# A nanobody against a TusA family sulfurtransferase

The nanobody covered a patch made of the target's N-terminal loop, the strand that follows it and acidic residues on and beside neighbouring strands, with a helix at one edge. The target was a sulfurtransferase TusA family protein from Alphaproteobacteria. All structures and outcomes here are computed predictions, with no affinity measurements behind them.

Target sequence: MHSTTPRQDSTVPDFHLDITDQVCPLTFVRTKLVIERMAPGQVVEVRLKGAEPLENVPRSVKEFGHSVLSLEAEGPSNGPNDIHILLIRKEKA

Starting nanobody: QVQLQESGGGLVQAGGSLRLSCAASGRTSSVYRMGWFRQAPGTEREFVAAIRVISGRAYYADSVKGRFTISIDKAKNTVYLQMNSLKPEDTAVYYCAALTSYEGPITYDYWGQGTQVTVSS

Numbering runs sequentially along each chain and follows no antibody scheme. Every mutation was in the nanobody, and each mutant was compared with the parent, the best design up to that point.

## L99N and E103D

In CDR3, Leu99 rested against the target's His16. Glu103 hydrogen-bonded to His16 through the backbone, touched Leu17 and formed a salt bridge with Arg30. Predicted affinity rose, and this mutant became the parent. Asn99 only grazed His16, Asp103 kept the salt bridge, and the nanobody's Arg33 gained a hydrogen bond to His16. Either mutation could have been responsible.

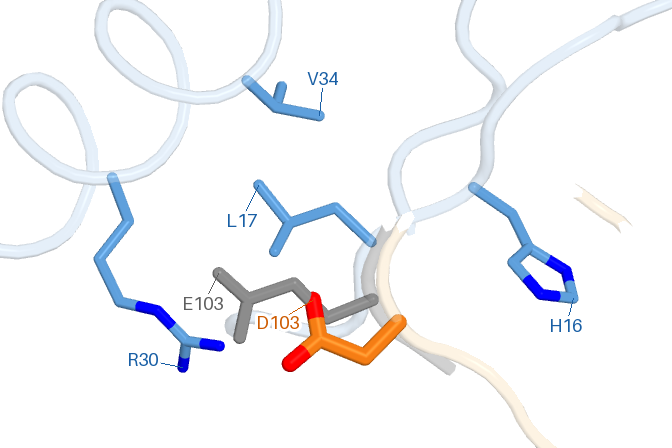
E103D beside His16, Leu17 and Arg30, with the old side chain gray, the new one orange and target residues blue. Only one of the repeated predictions is pictured each time, with dashes for its possible hydrogen bonds; some don't hold up in repeat predictions, and the text doesn't count them.

## I54F and I106F

Ile54 in CDR2 touched the target's Glu74. Ile106 in CDR3 lay along target residues Pro13 to His16, with a backbone hydrogen bond to Asp14. The mutant ranked far worse, and no reliable complex was predicted. A rigid ring may have fitted poorly in the close quarters of position 106, though Phe54 could have contributed.

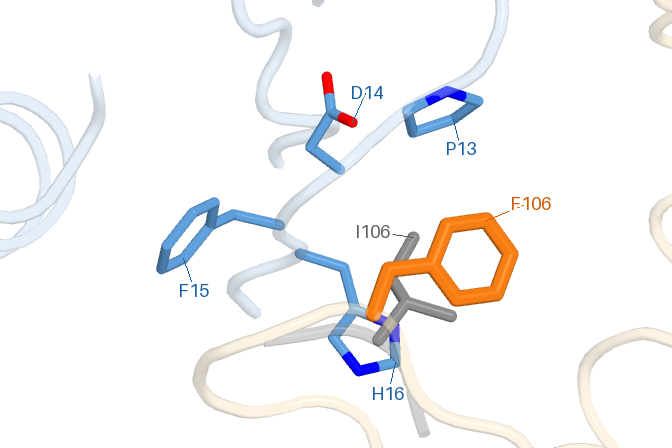
I106F beside target residues Pro13 to His16.

## D103S

Asp103 paired with the target's Arg30. With serine there, the modelled interaction got weaker. Ser103 made a backbone hydrogen bond to His16, but the salt bridge disappeared, as did the bond from the nanobody's Arg33 to His16. Losing the charge opposite Arg30 was the likely cost.

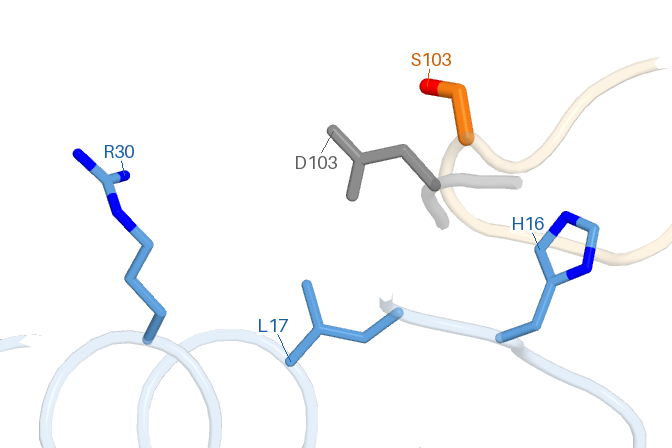
D103S near the target's His16, Leu17 and Arg30.

## Y59F

Tyr59 in CDR2 sat against the target's Val12 and Pro13 and hydrogen-bonded to Glu45. Predicted affinity hardly moved, and the parent stayed. Phe59 kept the packing without the hydrogen bond, suggesting that the hydroxyl was dispensable.

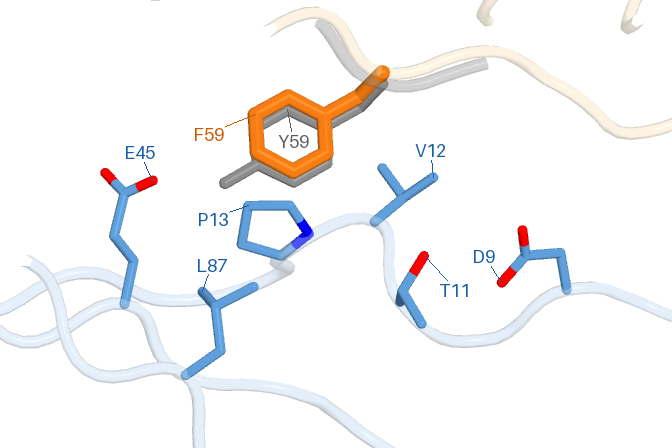
Y59F near the target's Val12, Pro13, Glu45 and Leu87.

## G104L and I106Y

Gly104 and Ile106 held CDR3 to the target through backbone hydrogen bonds with His16 and Asp14, respectively. By the model, this mutant was far less likely to bind. It found no dependable placement, perhaps because added bulk at one or both positions kept the backbones apart.

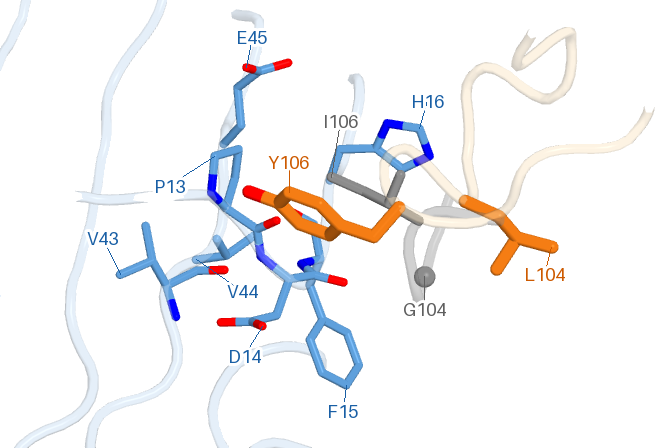
G104L and I106Y laid onto the parent's pose, near target residues Pro13 to His16 and Val43 to Glu45.

## V53W and A58T

Neither Val53 nor Ala58, both in CDR2, was in steady contact with the target. The modelled interaction got stronger, and both mutations were carried forward. The new residues made no lasting contact either, and the nanobody's Arg52 left the target's Ile85. The contacts did not explain the gain.

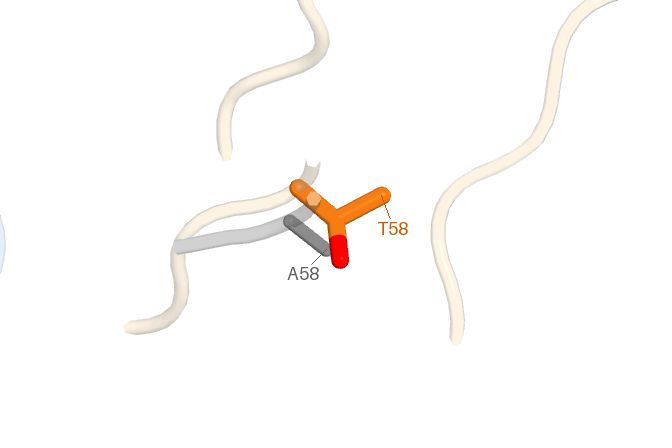
A58T, with no target residue close enough to draw.

## R52D and P105Y

Arg52 in CDR2 formed salt bridges with the target's Glu45 and Glu74 but also lay near its Arg47. Pro105 in CDR3 touched the target's Phe15. The mutant ranked about level with the parent and was set aside. Asp52 faced the like charge of Glu45, while Tyr105 covered Asp14 and Phe15. Either the effects offset each other or the Arg52 bridges were worth little.

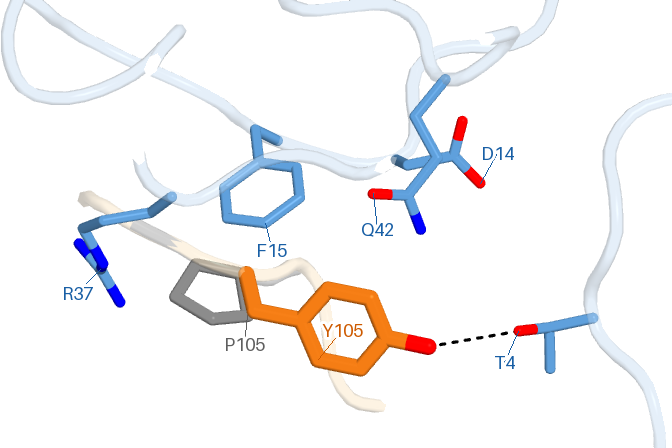
P105Y near the target's Asp14, Phe15 and Arg37.

## I54D

In this parent, Ile54 no longer touched the target steadily. Aspartate increased predicted affinity, and the mutant became the parent. Asp54 sat near the target's Glu74, a like-charge pairing that could not explain the result. The nanobody's Tyr102 gained a hydrogen bond to Asp18 while Ser101 and Asp103 lost backbone bonds to His16, so the benefit may have been indirect.

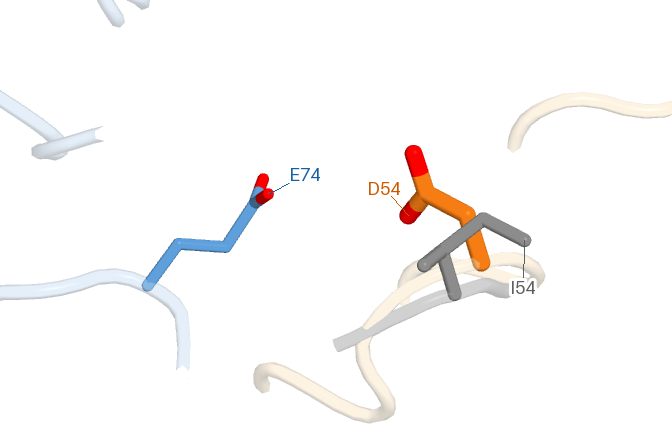
I54D near the target's Glu74.

## R33Y

Arg33 in CDR1 hydrogen-bonded to the target's His16 and formed a salt bridge with Glu45. Predicted affinity fell. Tyr33 leaned on His16 and hydrogen-bonded to Glu45, which the nanobody's Arg57 now bridged. A neutral ring was apparently a poor substitute for a positive charge reaching between these residues.

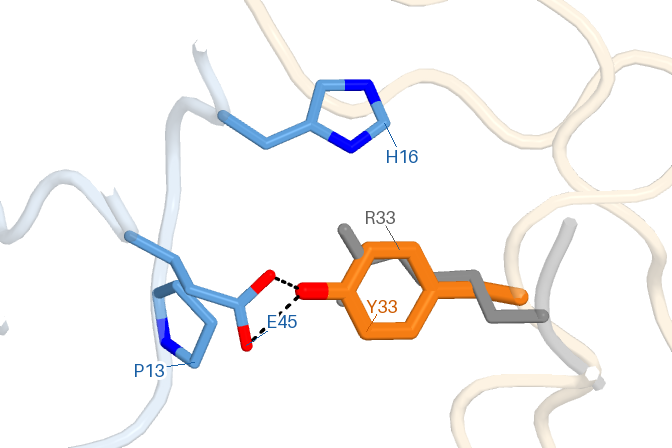
R33Y near the target's Pro13, His16 and Glu45.

## S55D and G104D

Ser55 in CDR2 touched the target's Glu74, and Gly104 paired with the His16 backbone. This mutant ranked far worse and could not be placed with confidence. Asp55 may have been repelled by Glu74, Asp104 may have disturbed the backbone pairing, or both.

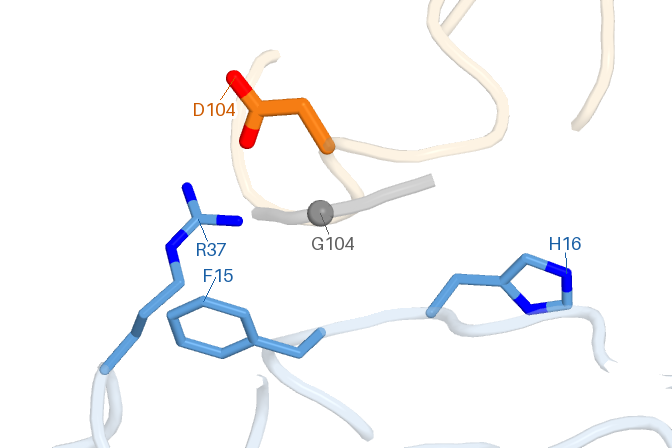
G104D laid onto the parent's pose, near the target's Phe15, His16 and Arg37.

## S55K

Ser55, against the target's Glu74, was next changed alone. Predicted affinity was essentially unchanged, so serine stayed. Lys55 touched Glu74 without forming a salt bridge, which suggests that an opposite charge nearby was not enough.

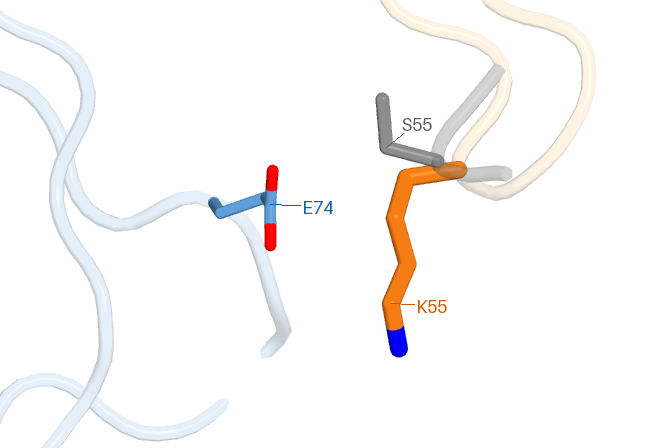
S55K beside the target's Glu74.

## D103E and P105K

Asp103 touched the target's Leu17, hydrogen-bonded to the Asp18 backbone and paired with Arg30, while Pro105 lay on Phe15. The modelled interaction stayed about as strong, and neither mutation was kept. The nanobody's Tyr102 lost its hold on His16 and Asp18. However, Glu103 still reached Leu17 and Arg30, and Lys105 still covered Phe15, which probably sufficed.

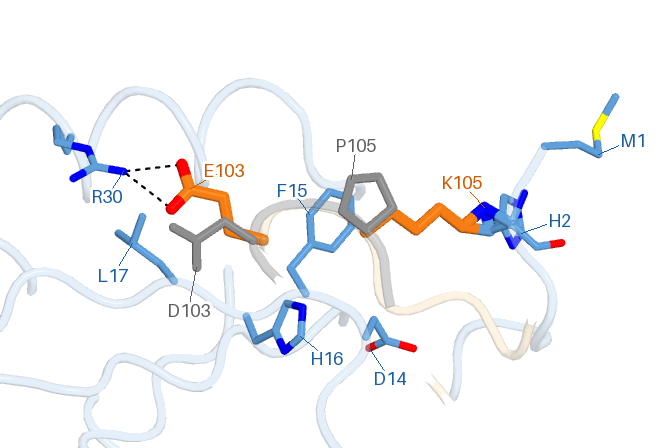
D103E and P105K near the target's Phe15, His16, Leu17 and Arg30.

## D103E

Here Asp103, the partner of the target's Arg30, was lengthened on its own. The ranking barely changed, and aspartate stayed. Glu103 preserved the contacts with Leu17, Asp18 and Arg30, so charge seemed to matter more than length. This hinted that L99N drove the first gain, although the parent had since changed.

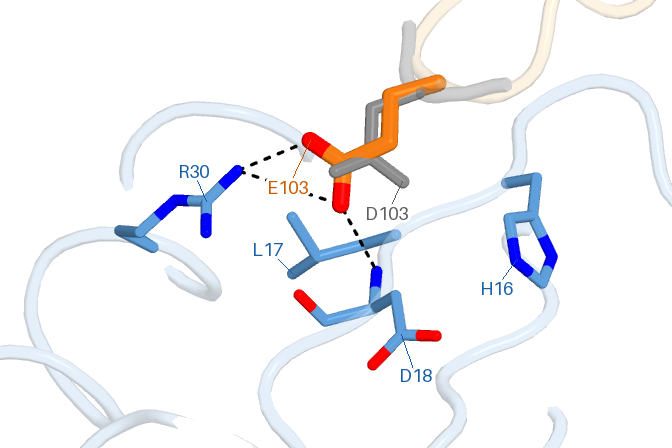
D103E near the target's Leu17, Asp18 and Arg30.

## Y59W

Tyr59 now touched the target's Leu87 as well as Val12, Pro13 and Glu45. Tryptophan decreased predicted affinity. It kept Val12 and Pro13 but lost Leu87 and the Glu45 hydrogen bond, and the nanobody's Arg57 left Ile85. Since phenylalanine had managed without that bond, the larger ring's fit was the likelier problem.

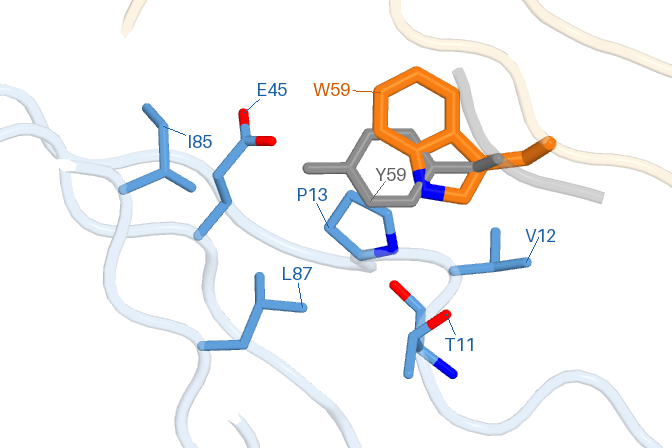
Y59W near the target's Val12, Pro13, Glu45 and Leu87.

## Y59N

The same tyrosine, spanning the target's Val12, Pro13 and Leu87, was replaced with a small polar residue. The mutant was less likely to bind, by the model. Asn59 reached only Val12, probably leaving this hydrophobic patch poorly covered.

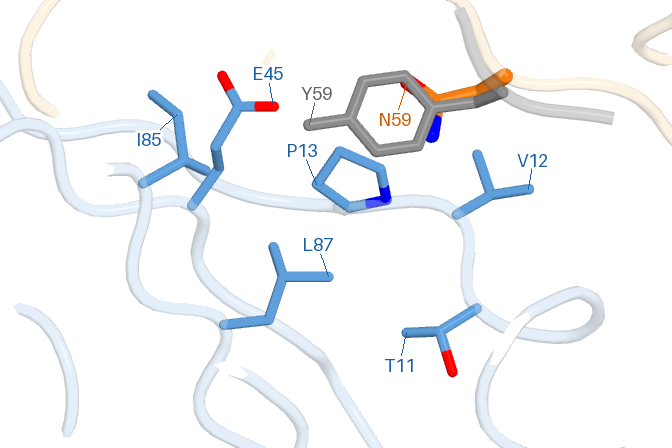
Y59N near the target's Val12, Pro13, Glu45 and Leu87.

## P105Q

Pro105 lay against the target's Phe15. Glutamine left predicted affinity about where it was and was not adopted. Gln105 kept the contact, as tyrosine and lysine had, suggesting little need for a particular side chain.

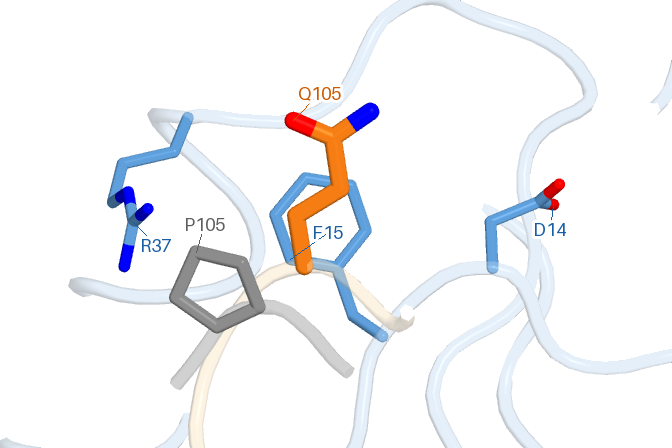
P105Q near the target's Asp14, Phe15 and Arg37.

## R52Y and G104Y

Arg52 formed a salt bridge with the target's Glu45, and Gly104 paired with the His16 backbone. The modelled interaction weakened. Tyr52 hydrogen-bonded to Glu45, and Tyr104 spread over the target's Phe15, His16, Leu17, Val34 and Arg37 but lost the backbone bond. The salt bridges from the nanobody's Arg33 and Asp103 also went. The extra packing apparently did not repay these losses, which could not be assigned to either mutation alone.

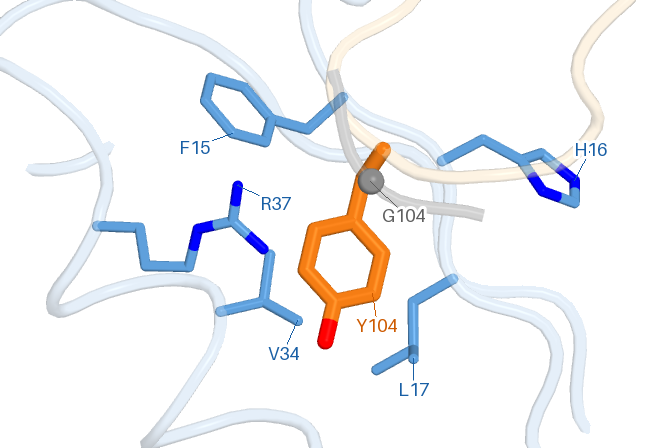
G104Y among the target's Phe15, His16, Leu17, Val34 and Arg37.

## R52N and I106K

Arg52 paired with the target's Glu45, and Ile106 lined its Pro13 to His16 stretch. Predicted affinity fell sharply, and no credible complex emerged. Because an earlier mutant had tolerated losing Arg52, a charge in place of the closely packed isoleucine was the likelier cause, though it was not tested alone.

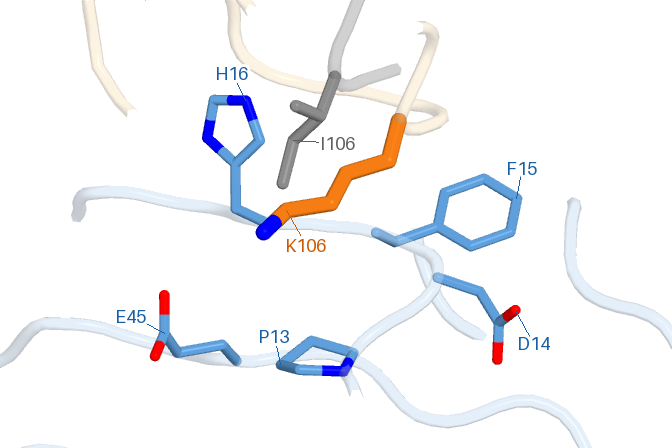
I106K near target residues Pro13 to His16 and Glu45.

## The final design

The best design carried V53W, I54D, A58T, L99N and E103D. It ranked far better than the start, and its interface was predicted with confidence.

Final nanobody: QVQLQESGGGLVQAGGSLRLSCAASGRTSSVYRMGWFRQAPGTEREFVAAIRWDSGRTYYADSVKGRFTISIDKAKNTVYLQMNSLKPEDTAVYYCAANTSYDGPITYDYWGQGTQVTVSS

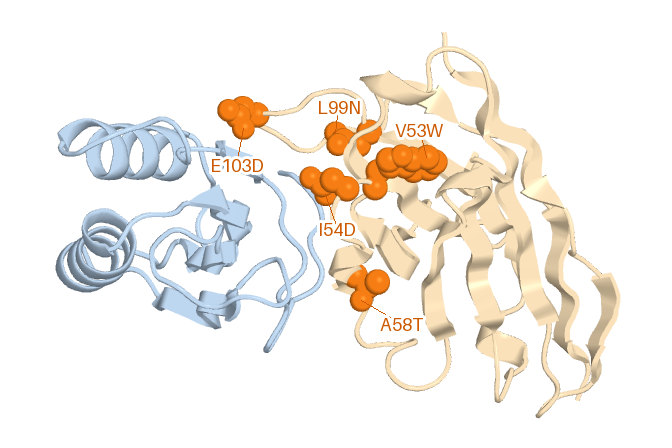
The final complex, with the target pale blue, the nanobody pale orange and side chains that differ from the start as orange spheres.

## What this target wants from a binder

The predictions favored a CDR3 lying along target residues Pro13 to Asp18, with Gly104 and Ile106 making backbone hydrogen bonds. Every mutant that altered either residue ranked worse or far worse, although each carried a second mutation.

They also favored an acid of either length at nanobody position 103, facing the target's Arg30, and arginine at 33, reaching His16 and Glu45. Position 59 preferred tyrosine or phenylalanine over the target's Val12 and Pro13. Position 105 accepted varied side chains, and 55 accepted lysine without benefit. The CDR2 gains at 53, 54 and 58 came without favorable direct contacts and may not transfer to another binder.

By the model, the changes to avoid were removing the charge at 33 or 103, putting tryptophan or asparagine at 59 and, less certainly, adding bulk or charge at 104 or 106.